Reshaping a minibinder against an HhH-GPD domain-containing protein

The starting design is a 65-residue helical minibinder that lays its first two helices and the following loop against an HhH-GPD domain-containing protein from the Bacteroidota/Chlorobiota group. All structures and binding outcomes here are computed, not measured.

Target: MEKKVDRVEAATKRQQGGQKRGTVSYLEMPGLEGGFVRMVNRLLEEGTLTGDTEADDFLRKSGEAVLLGLLYDQRIRAEYAFTGPIRLHQRLGHLDMGKISRMDLDRLRAVFAETPAVHRFTNRMSEYTIALARAVVDDYDGRAENIWNGNIPAREVEKRVALLPGFGKGKAIKSKYVLHYFGYRDFSSS

Starting binder: MTERERTLSFFKYNKQQAFEEGPESARRQMDALLARVKHPEIRPIVEQAVAESRVAFARELARRQ

Modelled complex:
């Protein structure tokens, strides 16, 4: 109940503020702000979520890429963050969580730093990528899909995502919309 | 699932979440979304998503009475 009261207050505040936000006021999404709303605006205007069709296609094929895109959606433009995983994949030849979890950190930092960088904050995001991969190995049998597959309700997926290294409430709320958009879950029926 | 089907499902899910937070807010968001969408391949998908959402929300409001 307290979450519903908080959501109602947030929705009311966002509705009032949204009348003054220009391009984002028609796309106020409960629990979402910033870069993901901007990517949805890009979809509405340009027909691609990231602005890069190859990156969009890769995100549809790899749940690990979606998870990493969410991780990287921090302090940089979201559309750039969601193109980072395909760059990492191209350089490593995989996004296997088991292999990443065992990588030497300095080696992964060097991969992140190749031009164009996977992320502007190469050191921090390399550290988080290994920590995330270890969590997926330890808790989800090395497959990102095990976080959200099955009859797991949306609120449980959100709770799981919020506990991952480098994740918090904001990224967890986003994860439901992102997983739904790329076709990994239909949360309308859970 | 096709790109069209994913996009349709996404906007329906998004407006379902908005409706759960507040039916009036969801209605305003759907009106604003229709006014904003420009891309010729995305516009009919948004139109369909809004149309289907309006029917679903009207049914749900009637059920609650």
């Amino acid at each position: 109940m307290e979450k519903k009261v908080d959501r109602v207050e947030a929705a009311t505040k966002r509705q009032q503020g949204g009348q003054k936000r220009g391009t984002v006021s028609y796309l106020e999404m409960p629990g979402l702000e910033g870069g993901f709303v901007r990517m949805v605006n890009r979809l509405l205007e340009e027909g691609t979520l990231t602005g890069d069709t190859e990156a969009d296609d890769f995100l549809r094929k790899s749940g690990e890429a979606v998870l990493l895109g969410l991780l990287y959606d921090q302090r940089i433009r979201a559309e750039y963050a969601f193109t980072g995983p395909i760059r990492l994949h191209q350089r490593l030849g995989h996004l296997d969580m088991g292999k990443i979890s065992r990588m030497d950190l300095d080696r992964l930092r060097a991969v992140f730093a190749e031009t164009p960088a996977v992320h502007r904050f190469t050191n921090r995001m390399s550290e988080y990528t290994i920590a995330l991969a270890r969590a997926v190995v330890d808790d989800y049998d090395g497959r990102a899909e095990n976080i959200w597959n099955g009859n797991i309700p949306a609120r449980e997926v959100e709770k799981r995502v919020a506990l991952l290294p480098g994740f918090g409430k904001g990224k967890a709320i986003k994860s439901k919309y992102v997983l739904h958009y790329f076709g990994y879950r239909d949360f309308s029926s859970s | 699932m096709t790109e069209r089907e994913r996009t349709l499902s996404f906007f329906k899910y998004n407006k379902q979440q908005a409706f759960e937070e507040g039916p009036e807010s969801a209605r305003r968001q759907m009106d604003a979304l229709l006014a904003r969408v420009k891309h010729p391949e995305i516009r009919p998908i948004v139109e369909q998503a809004v149309a289907e959402s309006r029917v679903a929300f009207a049914r749900e409001l009637a059920r609650r009475q």

On the binder's first helix, F10 sits among target M29, F36, V40, Y177 and Y181, with F11 beside it against target V40, L43 and L44. Binder Y13 lies along target Y177, H180 and F187. From the second helix, L33 touches target Y26 and L44, and the binder loop makes backbone hydrogen bonds to L44. Each round alters the parent, the best design so far.

The first round pairs R6H with A18G, and predicted binding deteriorates sharply. Binder R6 lies against target R60, a like charge, while A18 has no steady contact. Histidine should ease the repulsion, yet the variant finds no reliable placement, and the two replacements cannot be separated here.

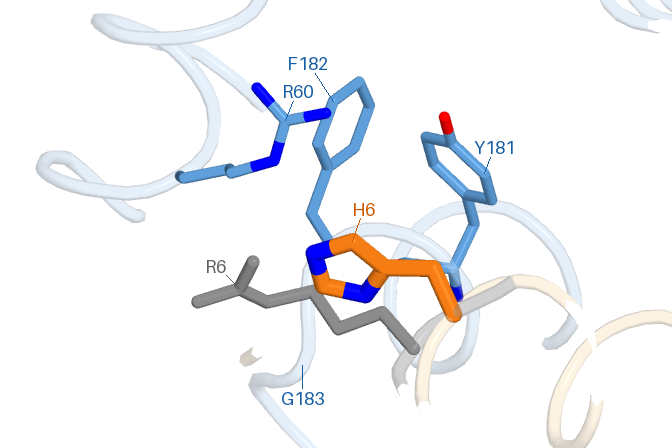
R6H overlaid on the parent's pose near target R60 and Y181, with the old side chain gray, the new one orange and target residues blue. Here and below, any dashes link polar atoms that lie close in one sampled model; the text goes by what most predictions agree on, which may be fewer bonds.

Per the model, R6E with R28E probably impairs recognition severely. Glutamate might pair with target R60, and binder R28 has no steady partner to lose, but no dependable complex forms. Reversing two charges may make the binder too acidic for a surface bearing target E28, E45 and E46.

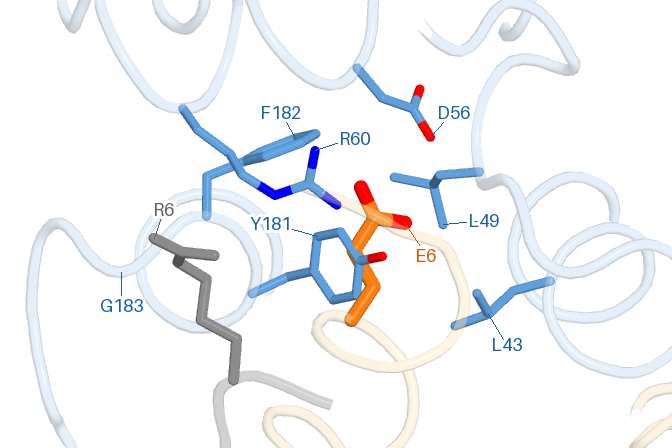
R6E overlaid on the parent's pose, near target D56, R60 and Y181.

A18G alone seems to hurt predicted binding badly. The pose becomes uncertain although the alanine has no lasting target contact, so I suspect glycine loosens the first helix. This replacement could account for the first round without any contribution from R6H.

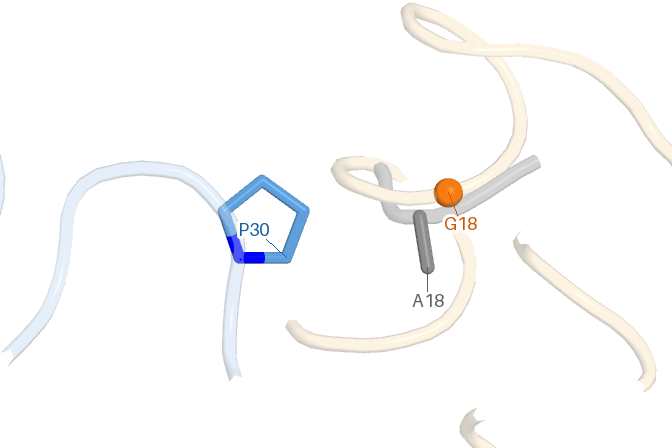
A18G overlaid on the parent's pose, beside target P30.

F11L with E21Q, compared with the parent, is predicted to reduce affinity greatly. No convincing pose remains. Leucine offers less surface than the ring to target V40, L43 and L44, and glutamine removes a charge beside target P30; either could matter.

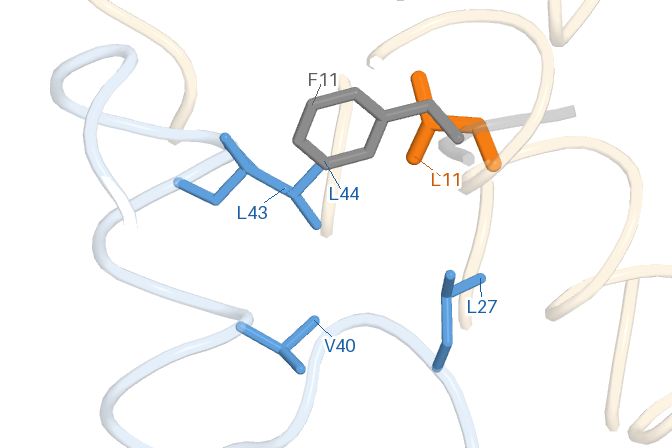
F11L with target L27, V40, L43 and L44.

With F10M and L33T, modelled binding falls steeply. Flexible methionine replaces the ring in the target's aromatic pocket, and small, polar threonine replaces the leucine against target Y26 and L44. Both plausibly weaken the hydrophobic core, and the binder no longer settles.

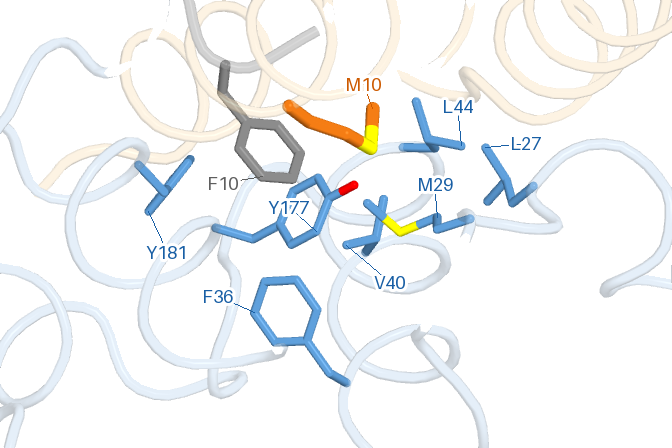
F10M overlaid on the parent's pose, among target M29, F36, Y177 and Y181.

The model suggests that F10R with Q29N badly impairs recognition. Arginine brings a charge to a greasy pocket, and the shorter asparagine may not reach the backbone of target E28, which binder Q29 hydrogen-bonds. With no trustworthy pose, both explanations remain inferences.

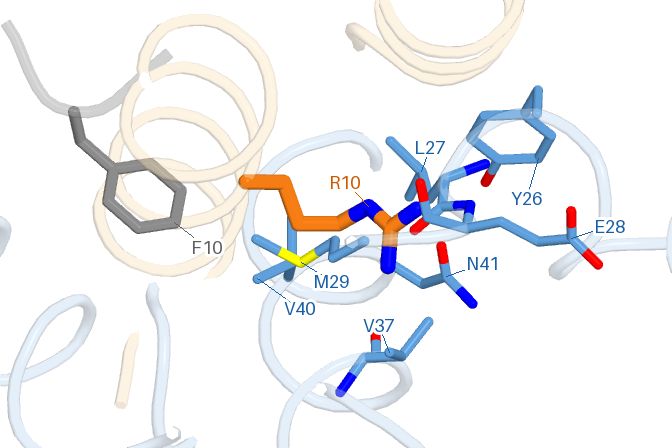
F10R overlaid on the parent's pose, near target Y26, M29 and V40.

E3Q with F10W appears to hurt predicted binding heavily. Glutamine cannot keep the salt bridge to target R60, and tryptophan may be too large for the pocket. The binder's position is again unresolved, as with every F10 variant so far, though each carries a second replacement.

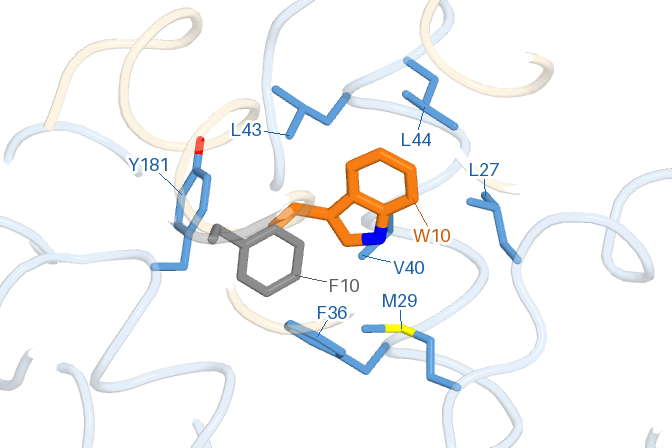
F10W overlaid on the parent's pose, among target M29, F36, V40 and Y181.

Q17K with S25Q is predicted to enhance affinity over the parent. Binder Q17 rests against target Y177, whereas lysine only grazes it and target E28. Glutamine at 25 hydrogen-bonds to that glutamate, where serine had no steady partner. Polar complementarity around E28 may explain the gain, though neither replacement is isolated. Both are carried forward.

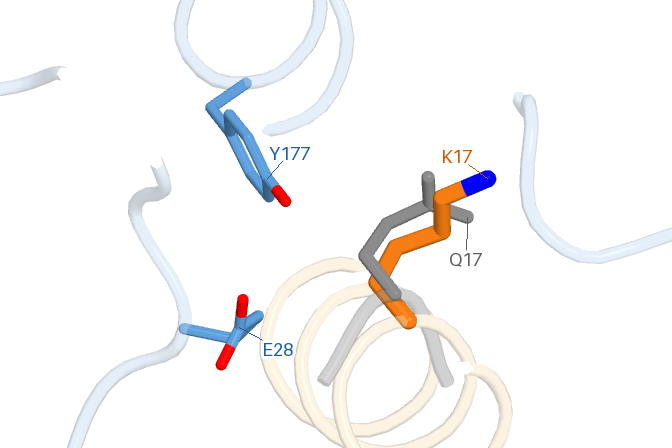
Q17K with target E28 and Y177.

For F11Y with A32V, predicted binding is much poorer than the new parent's. Tyrosine adds a hydroxyl to a hydrophobic patch, and valine puts a branched, less helix-friendly residue against target Y26. Either might explain why the complex is no longer well defined.

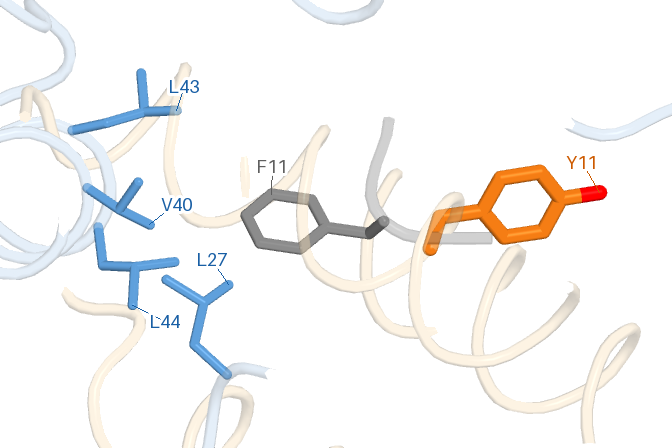
F11Y overlaid on the parent's pose, against target V40, L43 and L44.

According to the model, N14L probably enhances recognition. In the parent, asparagine touches target L27 and E28 and hydrogen-bonds to the E28 backbone; leucine instead leans on target Y177. Binder K15 and Q29 lose hydrogen bonds to the target backbone, F11 leaves target V40, and K17 nears the like-charged target K176. Burying leucine beside the aromatic ring apparently outweighs all this, and L14 joins the parent.

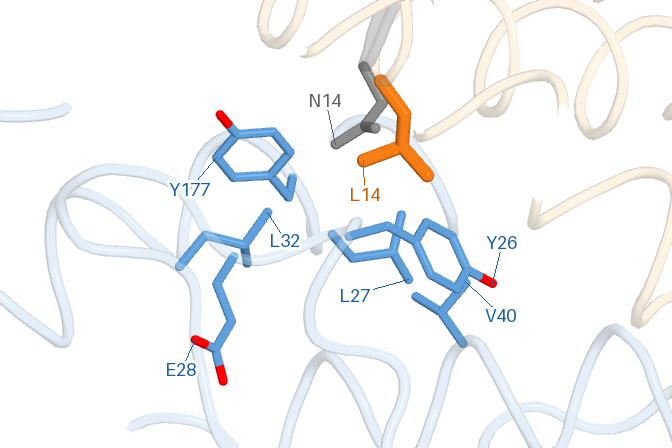
N14L with target L27, E28, V40 and Y177.

The F11Q change seems to damage predicted binding severely. Phenylalanine covers target L43 and L44, and with a polar amide there the model cannot place the binder securely. This replacement stands alone, so it directly supports the importance of F11, probably as hydrophobic cover.

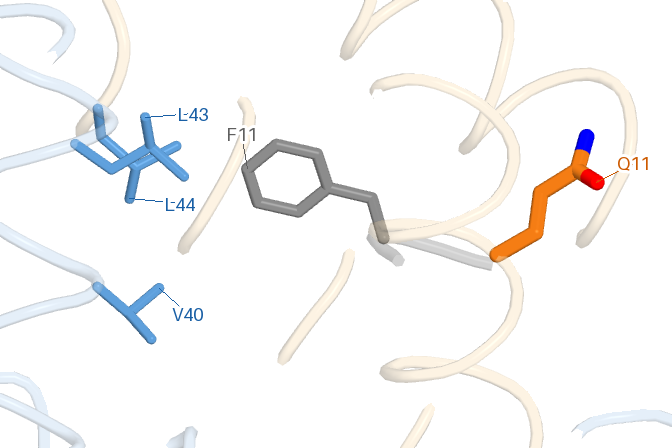
F11Q overlaid on the parent's pose, near target V40, L43 and L44.

L33F with R36N is expected to bind far more weakly than the parent. Binder R36 hydrogen-bonds to target N41 and forms a salt bridge with E45, which short, neutral asparagine cannot reproduce. Phenylalanine also adds bulk by target Y26 and L44. No credible pose emerges to distinguish these effects.

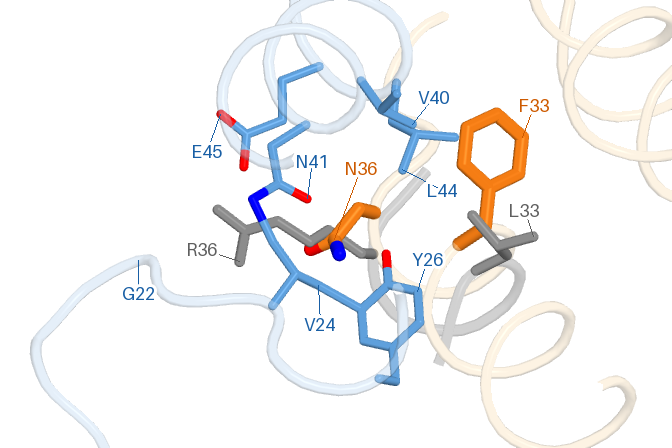
R36N and L33F overlaid on the parent's pose, near target Y26, N41, L44 and E45.

With Y13F and L33F, predicted binding stays about level. F13 keeps the tyrosine's contacts with target Y177, H180, F187 and S188, so the hydroxyl looks dispensable. F33 retains target L44 but loses Y26. Its tolerance here points toward R36N as the previous round's problem. The parent stays.

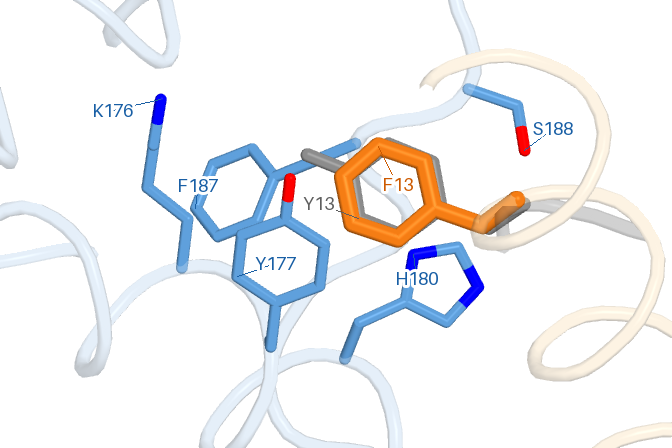
Y13F with target Y177, H180, F187 and S188.

Per the model, E3Q with A32P probably impairs recognition greatly. Glutamine exchanges the salt bridge to target R60 for hydrogen bonds to R60 and Y181, and proline still touches target Y26. These contacts hardly explain so large a drop; proline straining the second helix is my guess.

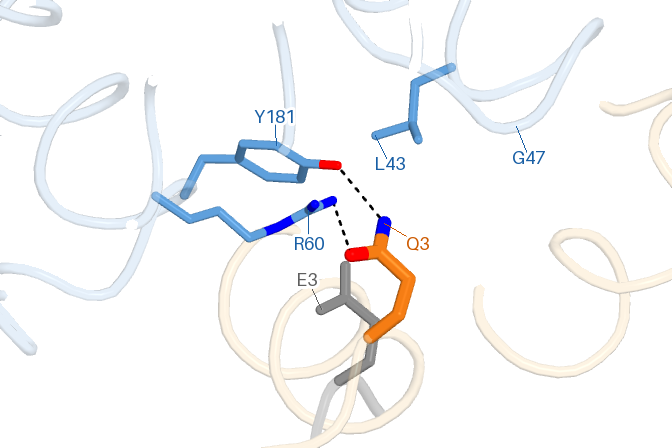
E3Q with target G47, R60 and Y181.

F11Y with L14Y looks very harmful to predicted binding. Hydroxyl-bearing rings replace the side chains against target L43, L44 and Y177, and the pose becomes unreliable. Crowding or a buried hydroxyl could be responsible. F11Y has now fared poorly with different partners, so L14Y cannot be judged separately.

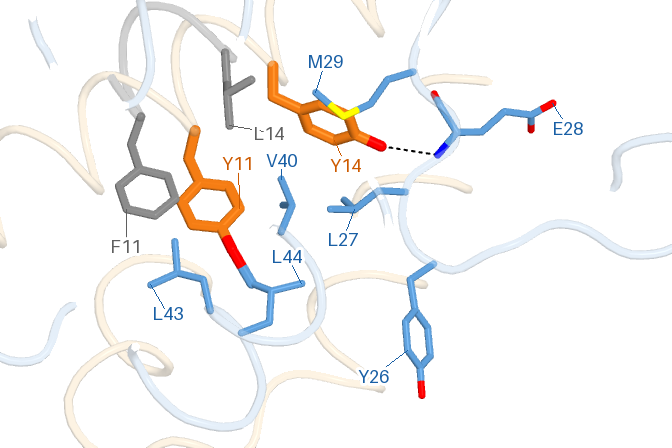
L14Y and F11Y overlaid on the parent's pose, near target L27, E28, V40 and L44.

K15L with Q29L, compared with the parent, is predicted to enhance affinity. Neither lysine nor leucine at 15 contacts the target steadily. Binder Q29 touches target L27, and leucine extends that contact to Y26, while binder F10 loses target V40. Better hydrophobic cover of this target loop is plausible, but position 15 could contribute indirectly. Both leucines are kept.

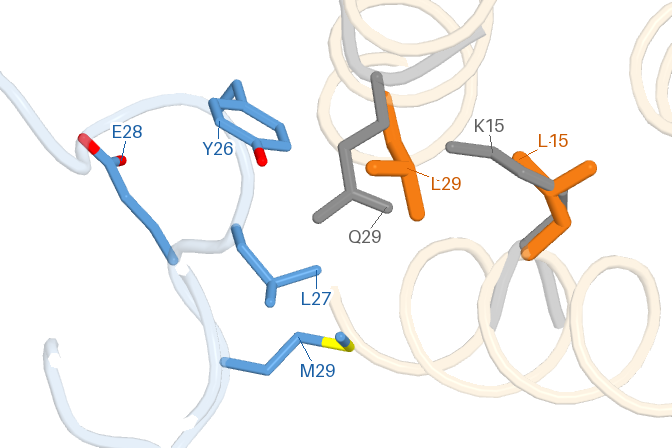
Q29L and K15L with target Y26, L27, E28 and M29.

After E3R, modelled binding is essentially unchanged. In this parent the glutamate only brushes target Y181, and arginine merely skims target G47. Tolerance of a charge reversal suggests that position 3 now contributes little, which fits suspicion of the replacements that accompanied E3Q. The parent is retained.

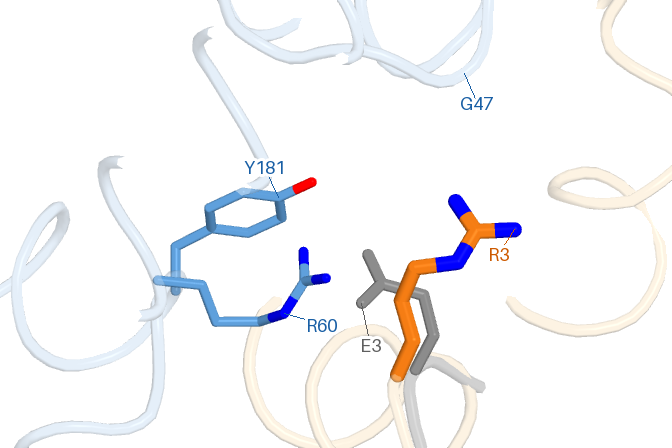
E3R with target G47, R60 and Y181.

The model indicates that Y13M probably leaves recognition intact. Methionine reaches the same target Y177, H180, F187 and S188, and binder K17 is no longer close to target K176, without evident benefit. A long nonpolar side chain seems sufficient here. The replacement is not adopted.

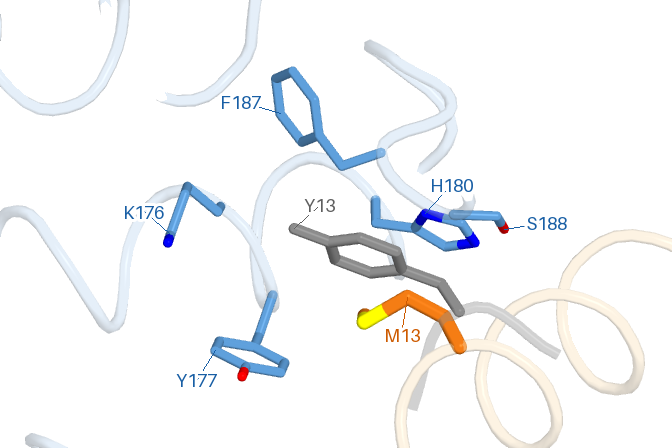
Y13M with target K176, Y177, H180 and F187.

The best design carries N14L, K15L, Q17K, S25Q and Q29L. It is predicted to bind far better than the start, with a confidently modelled interface.

Final binder: MTERERTLSFFKYLLQKAFEEGPEQARRLMDALLARVKHPEIRPIVEQAVAESRVAFARELARRQ

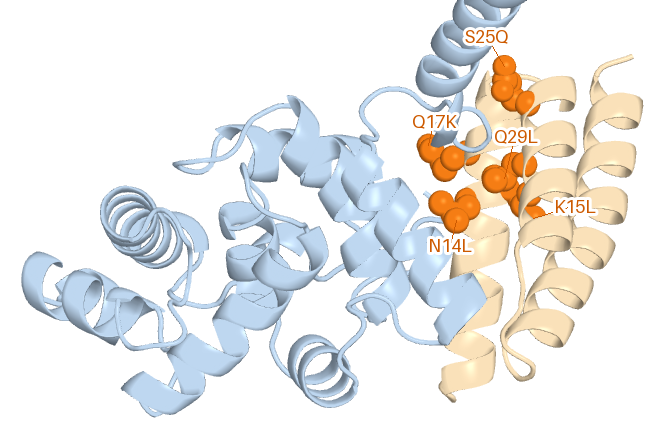
The final complex, with the target pale blue, the binder pale orange and side chains that differ from the start as orange spheres.

For this target, the predictions favor a hydrophobic first-helix face. Keep phenylalanine at binder 11, over target L43 and L44, and at 10, against target F36, L43, Y177 and Y181, although the evidence for F10 comes only from paired replacements. Leucine is favored over asparagine at 14, beside target Y177. Position 13 accepts tyrosine, phenylalanine or methionine along target H180 and F187.

On the second helix, the predictions favor leucine at 29 against target Y26 and L27, introduced together with L15, and accept leucine or phenylalanine at 33 against target L44. K17 and Q25 are favored as a pair, though in the final model it is binder R28 that forms a salt bridge with target E28. R36 looks worth keeping, and the backbone hydrogen bonds from binder K38 and H39 to target L44 are present at both start and finish. The clearest things to avoid are glycine at 18 and a polar amide at 11. Proline at 32 and polar or oversized residues at 10 are also suspect.